# Refining a minibinder against a DsrE family protein

Target, a DsrE family protein from Sporomusaceae (possibly a single domain): MLKAVLHVDEPIKWQLTLANTENLIADVGLENVTLEIIANAAAVKIFGSTESEVASVIEKMKELSNHNVKIIACRNALRANAINEDTLPSYITVVPAGITRIIKKQSEGYSYVKP

Starting binder, 64 residues: QEEIMFDGMTYVEARQRVRAFFAEEIKMAREAGDPEGARRIRVGRDKTIDFLQEIYRRREEESQ

This is the structural model for those sequences.
């Protein structure tokens, strides 16, 4: 079982992060991976955007969540960017602090990946 | 752009990285006019450091 946490902290990194996630699933097999994507800092701005190119990124997140990839947003970052967590898609998990989740996952044997 | 990877770090190094990250979040909360949020982040920082210390204590015991 390959366990990885992918950390995205800039909005421009979302497409690369999602592509890396898809490639890892394709290479290892969905039944052989456990993956989390954790967004903090400016990366959470994507959830407050109404731009059309953001819609394709959000749709990819939904597809990955349907394949049991957990997508996580940092509450501290959401608040700092005036994004109401109640407006997020239902498949997005919110945690109090993204760094704490990253530390916890590493202690559980997850590899840390920052695309 | 801070990497949040503690493999190969001492506890002191990892704690400093965690404190620096939370210091930035506290600053952002204050700039957003949210002093209660800043207080909650400080509480979360302290809890995270306690958790980090426990991780390092367990790693030391496992190396015995």
């Amino acid at each position: 079982m390959l366990k990885a946490v992918l950390h995205v902290d800039e909005p421009i990194k979302w497409q690369l992060t999602l592509a890396n996630t898809e490639n890892l699933i394709a290479d290892v097999g969905l039944e052989n991976v456990t993956l989390e994507i954790i967004a903090n800092a400016a990366a959470v701005k994507i959830f407050g955007s109404t731009e059309s190119e953001v819609a394709s990124v959000i749709e990819k997140m939904k597809e990955l969540s349907n394949h049991n990839v957990k997508i996580i947003a940092c509450r501290n970052a959401l608040r700092a960017n005036a994004i109401n967590e109640d407006t997020l898609p239902s498949y997005i998990t919110v945690v109090p602090a993204g760094i704490t989740r990253i530390i916890k996952k590493q202690s559980e044997g997850y590899s840390y990946v920052k695309p | 752009q801070e990497e949040i990877m503690f493999d190969g770090m001492t506890y002191v190094e990892a704690r400093q990285r965690v404190r620096a990250f939370f210091a930035e979040e506290i600053k952002m909360a204050r700039e957003a006019g949210d002093p209660e949020g800043a207080r909650r982040i400080r509480v979360g920082r302290d809890k995270t450091i306690d958790f980090l210390q426990e991780i390092y204590r367990r790693r030391e015991e496992e190396s015995q």

The site combines a nonpolar stretch, including target Ala97, Ile99 and Ile103, with polar residues such as Asn76, Arg79 and Gln106, and a strand carrying Tyr112. The binder meets it with an N-terminal loop and two helices. All structures and binding outcomes here are computed, not measured.

Every replacement is in the binder, and each variant is compared with its parent, the best design so far.

## 1. p.Glu2Ser/p.Phe22Trp/p.Phe51Trp

Introducing p.Glu2Ser/p.Phe22Trp/p.Phe51Trp sharply lowers predicted affinity. In the parent, loop residue Glu2 only grazes target Tyr112 and Lys114. Phe22 in helix 1 rests on target Ala97 and Ile99, and Phe51 in helix 2 on Ile103 and Lys104. The variant has no reliable pose. The larger tryptophan rings may crowd these surfaces, but with three simultaneous replacements none can be singled out.

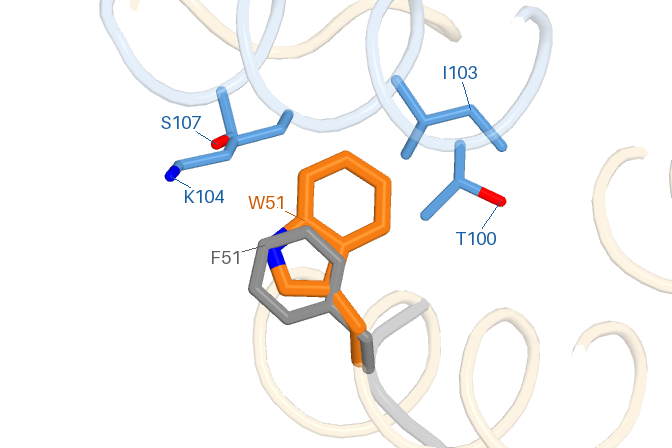
Binder p.Phe51Trp, overlaid on the parent's pose near target Ile103 and Lys104, with the old side chain gray, the new one orange and target residues blue. Throughout, dashed lines are the polar contacts of just the one model drawn; some don't hold up in repeat predictions, and the text doesn't count them.

## 2. p.Glu3His/p.Glu25Lys

Evaluated next, p.Glu3His/p.Glu25Lys is predicted to bind far more weakly than the parent. Loop residue Glu3 has only glancing contact with target Tyr112, whereas Glu25 in helix 1 lies against target Asn76 and hydrogen-bonds to it. Lysine reverses the charge and cannot accept a hydrogen bond through its side chain. That makes it the likelier cause, although the pairing and the uncertain pose leave this open.

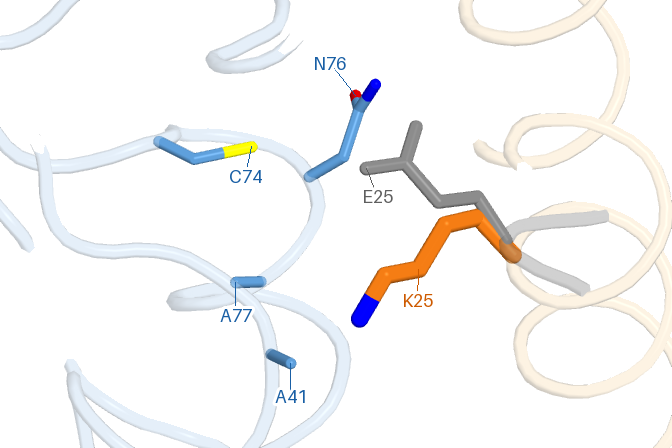
Binder p.Glu25Lys, overlaid on the parent's pose beside target Cys74, Asn76 and Ala77.

## 3. p.Phe51Trp

For p.Phe51Trp alone, the computed verdict is a loss. The parent's packing on target Ile103 and Lys104 gives way to a complex that cannot be placed with confidence. Tryptophan is still aromatic, so its extra bulk is a plausible problem. The drop is smaller than in variant 1, suggesting that the other replacements there add to the damage.

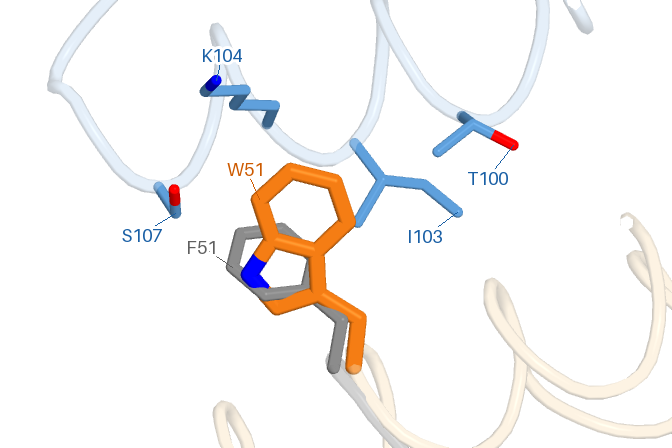
Binder p.Phe51Trp among target Thr100, Ile103, Lys104 and Ser107.

## 4. p.Phe22Tyr

Given p.Phe22Tyr, the variant is expected to fall far short of the parent in binding. Tyrosine adds just a hydroxyl to the ring that covers target Ala97 and Ile99, yet no dependable pose emerges. These nonpolar side chains offer a hydroxyl no partner, and there may also be no room for it.

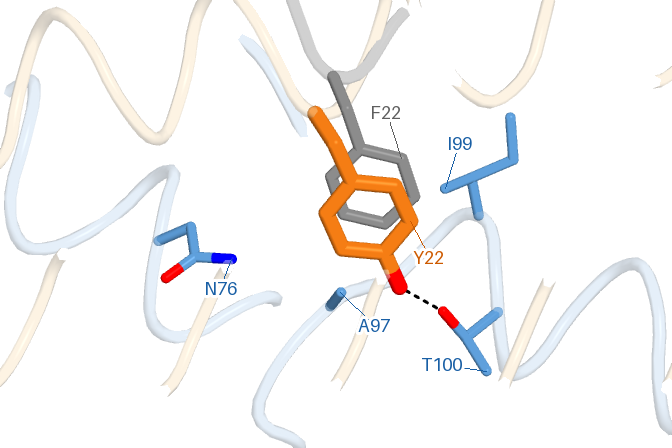
Binder p.Phe22Tyr near target Ala97, Ile99 and Thr100.

## 5. p.Phe22Gln

The model says p.Phe22Gln greatly weakens the interface. A flexible amide replaces the ring on target Ala97 and Ile99, and the binder's placement is again uncertain. Glutamine is smaller than phenylalanine, so crowding cannot explain both replacements at this position. A need for a fully nonpolar side chain would.

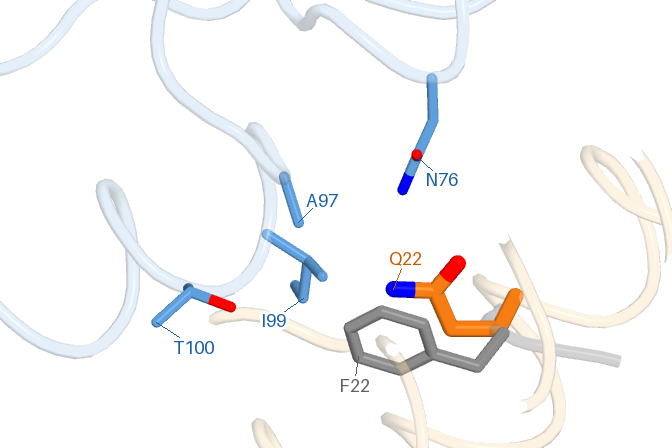
Binder p.Phe22Gln near target Ala97, Ile99 and Thr100.

## 6. p.Phe51Val

For the p.Phe51Val variant, predicted binding strength shrinks. Valine is nonpolar, but probably too short to span target Ile103 and the hydrocarbon stem of Lys104, and no convincing pose is found. With both a larger and a smaller side chain faring worse, this position seems to depend on fit as well as hydrophobicity.

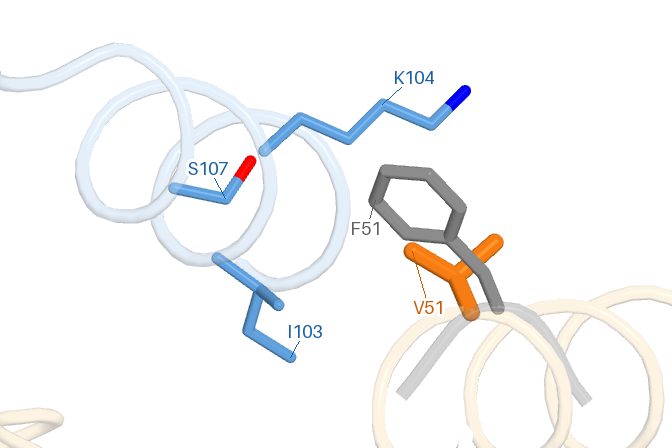
Binder p.Phe51Val beside target Ile103, Lys104 and Ser107.

## 7. p.Glu25Gln

Introducing p.Glu25Gln lowers predicted affinity by a wide margin. Glutamine nearly matches glutamate in shape and could in principle still hydrogen-bond to target Asn76, but the complex has no trustworthy pose. The carboxylate itself seems to matter, perhaps as a stronger acceptor, which also fits the result with lysine in variant 2.

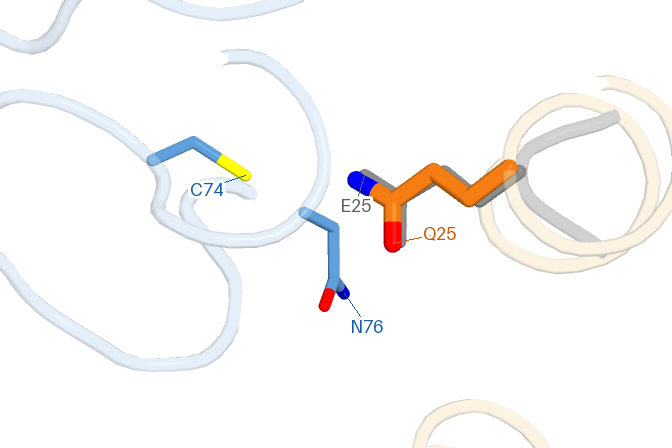
Binder p.Glu25Gln, overlaid on the parent's pose next to target Cys74 and Asn76.

## 8. p.Met5Asp

On evaluation, p.Met5Asp is predicted to bind more strongly than the parent. This loop position leans on target Tyr112 both before and after, so the visible changes lie elsewhere. Binder Gln1 gains a backbone hydrogen bond to target Lys114, Glu3 settles on Tyr112, and Val18 meets Ile103, while Phe21 leaves Asn40. The short, polar aspartate may favor a loop shape that lies better along the target. This variant becomes the parent.

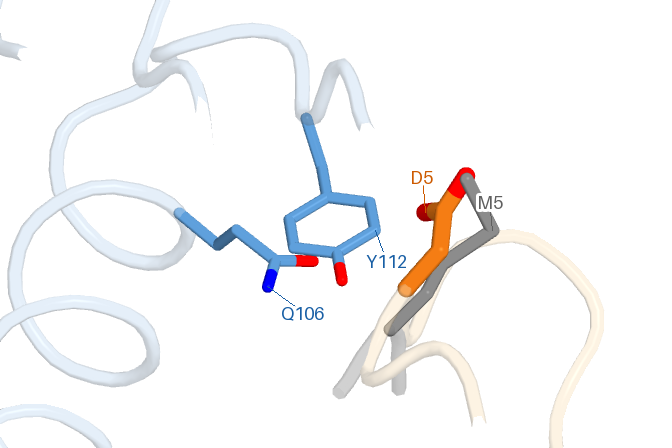
Binder p.Met5Asp with target Gln106 and Tyr112.

## 9. p.Phe51Tyr/p.Leu52Lys/p.Ile55Glu

The computed verdict on p.Phe51Tyr/p.Leu52Lys/p.Ile55Glu is a heavy loss. In the parent's helix 2, Phe51 covers target Ile103 and Lys104, Leu52 brushes Ile103, and Ile55 rests on Ser107. The variant puts a hydroxyl and two charges on this nonpolar face and has no reliable pose. Burying those groups would probably be costly, though their separate effects are unknown.

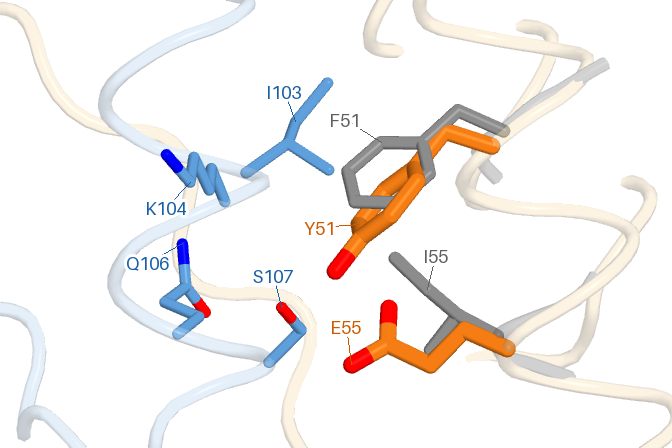
Binder p.Phe51Tyr/p.Ile55Glu, overlaid on the parent's pose near target Ile103, Lys104 and Ser107.

## 10. p.Phe21His

With p.Phe21His, binding is expected to fall well below the parent's. Phe21 in helix 1 sits against target His7 and Ile99 in the parent, while the histidine variant cannot be positioned with confidence. Histidine keeps a flat ring but adds polar nitrogens, likely a poor match for Ile99.

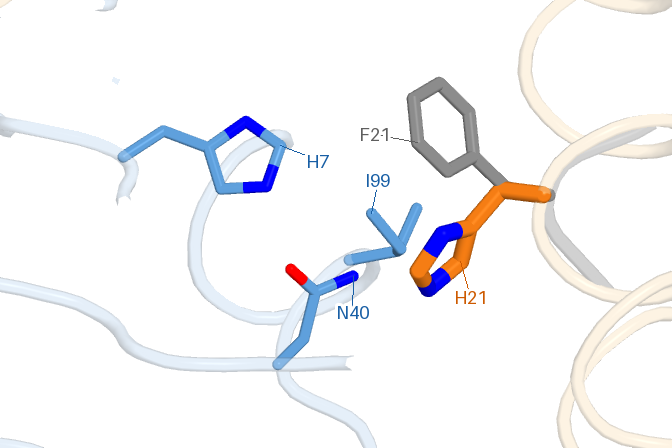
Binder p.Phe21His, overlaid on the parent's pose among target His7, Asn40 and Ile99.

## 11. p.Ile4Leu/p.Gly37Phe

According to the model, p.Ile4Leu/p.Gly37Phe strengthens the interface. In the loop, Leu4 keeps isoleucine's packing on target Ile99, Ile102 and Tyr112 and its backbone hydrogen bond to Gln106, but loses the one to Tyr112. In helix 2, Gly37 has no lasting contact, whereas Phe37 reaches target Asn76, Arg79 and Ala80.

Binder Asp34 also gains a salt bridge with target Arg79, and Val18 and Leu52 pack on Ile99 and Ile103 respectively. Binder Gln1 loses its bond to Lys114, and Glu3 its packing on Tyr112. Filling the space at position 37 is an appealing explanation, but neither replacement is tested alone. Both are carried forward.

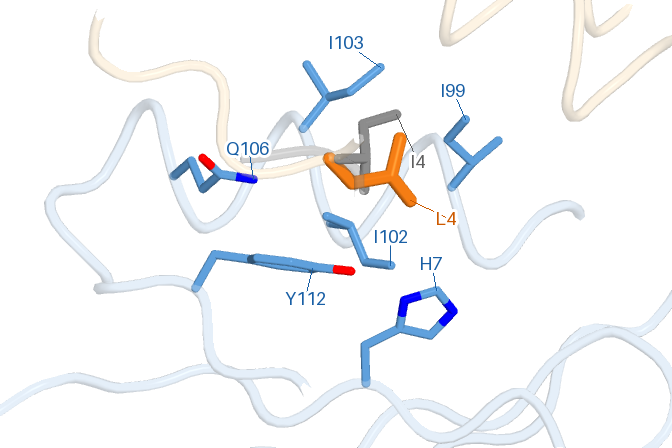
Binder p.Ile4Leu among target Ile99, Ile102, Gln106 and Tyr112.

## 12. p.Gly44Gln

Predicted binding strength grows with p.Gly44Gln. Gly44 in helix 2 makes no persistent contact, while glutamine extends to hydrogen-bond with target Asn76. Amides pair well because each can both donate and accept, and replacing glycine may also steady the helix. Gln44 joins the parent.

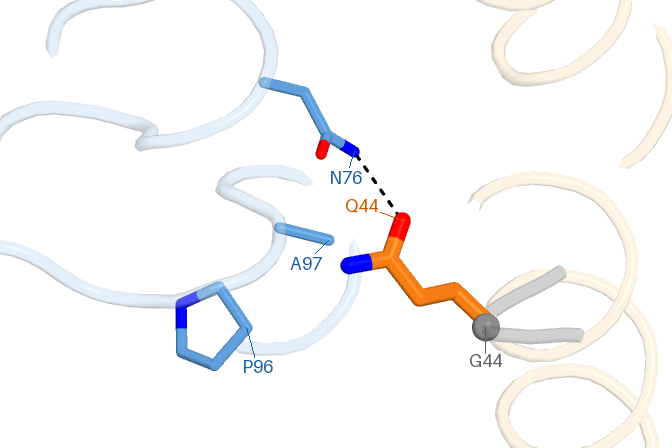
Binder p.Gly44Gln near target Asn76, Pro96 and Ala97.

## 13. p.Phe6Leu

Introducing p.Phe6Leu raises predicted affinity. This loop residue keeps its packing and backbone hydrogen bond with target Gln106 but gives up contact with Ile103. Binder Leu4 now reaches Ile103 in place of Ile102 and regains its backbone bond to Tyr112, while Val18 leaves Ile99. A smaller nonpolar side chain may let the loop seat more comfortably. Leu6 is retained.

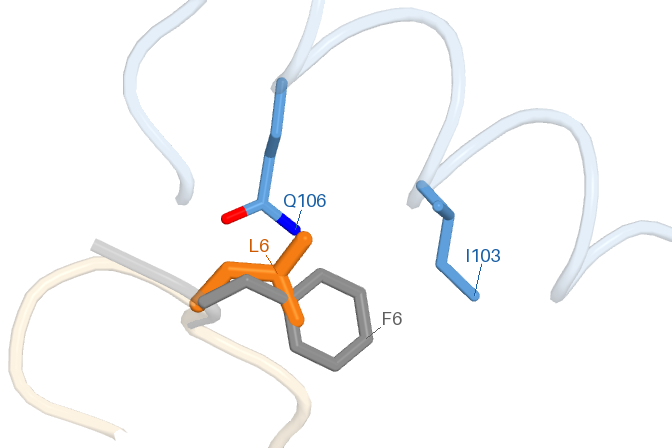
Binder p.Phe6Leu beside target Ile103 and Gln106.

## 14. p.Leu6Ser

Once evaluated, p.Leu6Ser is predicted to bind much more weakly than the parent. Serine has the backbone atoms needed to bond with target Gln106, but lacks leucine's packing surface, and no firm pose results. Taken with phenylalanine and leucine, this suggests that nonpolar bulk helps hold the backbone in place, with a medium size fitting best.

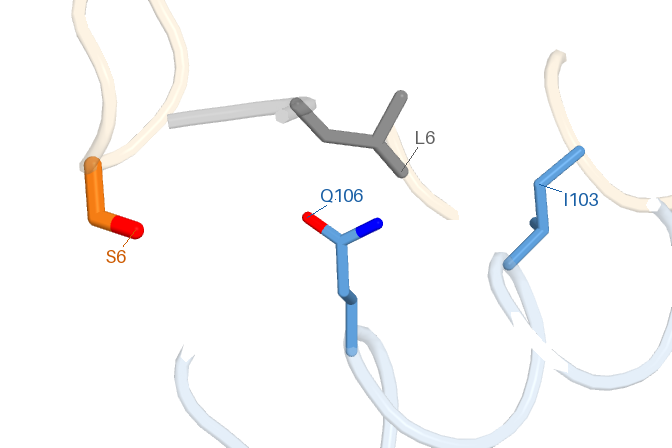
Binder p.Leu6Ser, overlaid on the parent's pose by target Ile103 and Gln106.

## 15. p.Asp5Val/p.Gln44Asn

For p.Asp5Val/p.Gln44Asn, the predicted verdict is a large loss. Yet Val5 still lies on target Tyr112, and the shorter Asn44 still hydrogen-bonds to Asn76. The loop rearranges: binder Leu4 loses its packing on target Ile99 and Tyr112, while Gln1 gains contact with Asp9 and a backbone bond to Lys114, and Glu3 meets Tyr112. Poorer seating of Leu4 may contribute, but the contacts explain neither the size of the drop nor which replacement causes it.

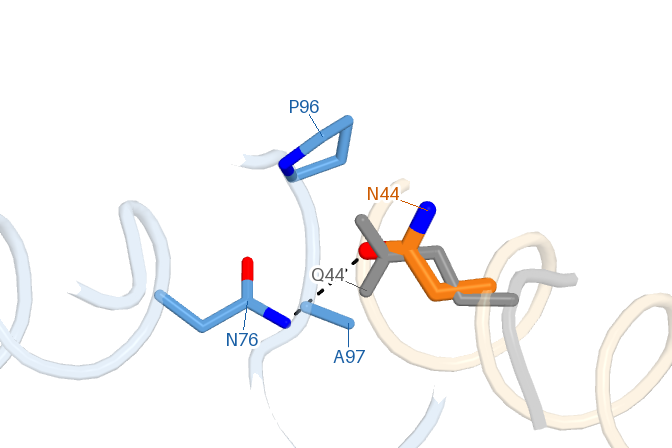
Binder p.Gln44Asn near target Asn76, Pro96 and Ala97.

## 16. p.Phe21Met/p.Phe37Gln/p.Ile55Val

Given p.Phe21Met/p.Phe37Gln/p.Ile55Val, the variant is expected to surpass the parent in binding. Met21 keeps contact with target Ile99, though not His7. Gln37 trades the ring's packing on target Asn76, Arg79 and Ala80 for hydrogen bonds to Asn76 and Arg79. Val55 rests on target Ser107, as isoleucine does.

Elsewhere, binder Glu2 gains a backbone bond to target Asp9, Ile41 packs on Asn76, Leu4 shifts from Ile99 to Ile102, and the Asp34 salt bridge with Arg79 disappears. An amide plausibly suits this polar patch, and methionine, unlike histidine, stays nonpolar against Ile99. The credit belongs to the set, and all three are kept.

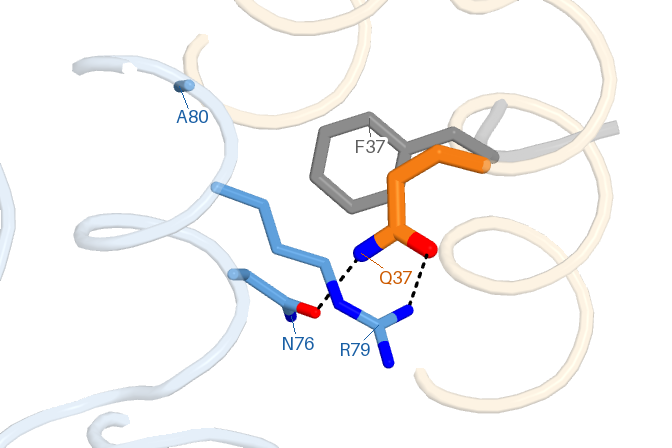
Binder p.Phe37Gln with target Asn76, Arg79 and Ala80.

## 17. p.Phe22Trp

The model says p.Phe22Trp severely weakens the interface. Phe22 still covers target Ala97 and Ile99 in the parent, and tryptophan leaves the pose unresolved. Like tyrosine and glutamine, it brings a polar group and a different shape, so this spot appears closely matched to phenylalanine. The parent stays unchanged.

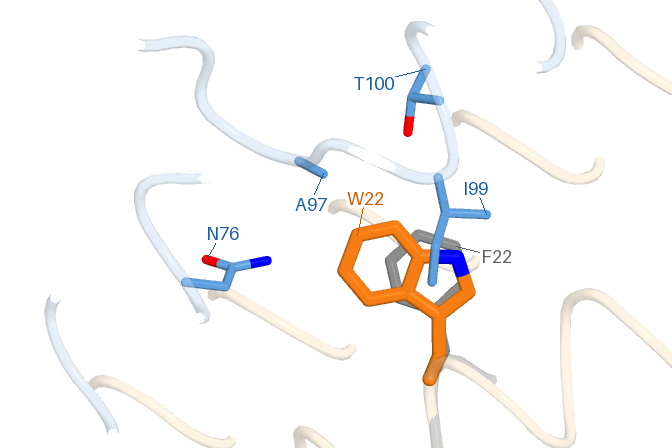
Binder p.Phe22Trp, overlaid on the parent's pose near target Ala97, Ile99 and Thr100.

## The resulting design

The best design is variant 16, which carries p.Ile4Leu/p.Met5Asp/p.Phe6Leu/p.Phe21Met/p.Gly37Gln/p.Gly44Gln/p.Ile55Val relative to the start. It is predicted to bind far better than the starting binder, with a confidently modelled interface.

Final sequence: QEELDLDGMTYVEARQRVRAMFAEEIKMAREAGDPEQARRIRVQRDKTIDFLQEVYRRREEESQ

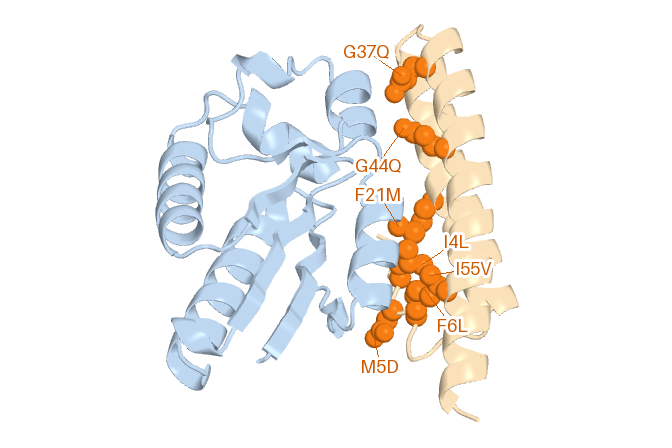
The whole final complex, with the target pale blue, the binder pale orange and side chains that differ from the start as orange spheres.

## What this target wants from a binder

On the nonpolar stretch, the predictions favor well-fitted hydrophobic side chains: binder Phe22 on target Ala97 and Ile99, Phe51 on Ile103 and Lys104, and Met21 on Ile99. Binder Leu52 and Val55 extend this face over target Ile103 and Ser107, while Thr48 hydrogen-bonds to Thr100.

Around target Asn76, they favor long hydrogen-bonding side chains: a carboxylate at binder position 25 and glutamines at 44 and 37, the latter also reaching target Arg79 and supported only in combination.

In the loop, they favor Leu4 and Leu6 packed near target Ile103, with backbone bonds to Gln106 and Tyr112, and aspartate between them at position 5.

The predictions argue against polar groups at binder positions 21 and 22, resizing Phe51, removing the charge of Glu25 and shrinking Leu6 to serine. They also disfavor making positions 51, 52 and 55 polar together, and pairing Val5 with Asn44.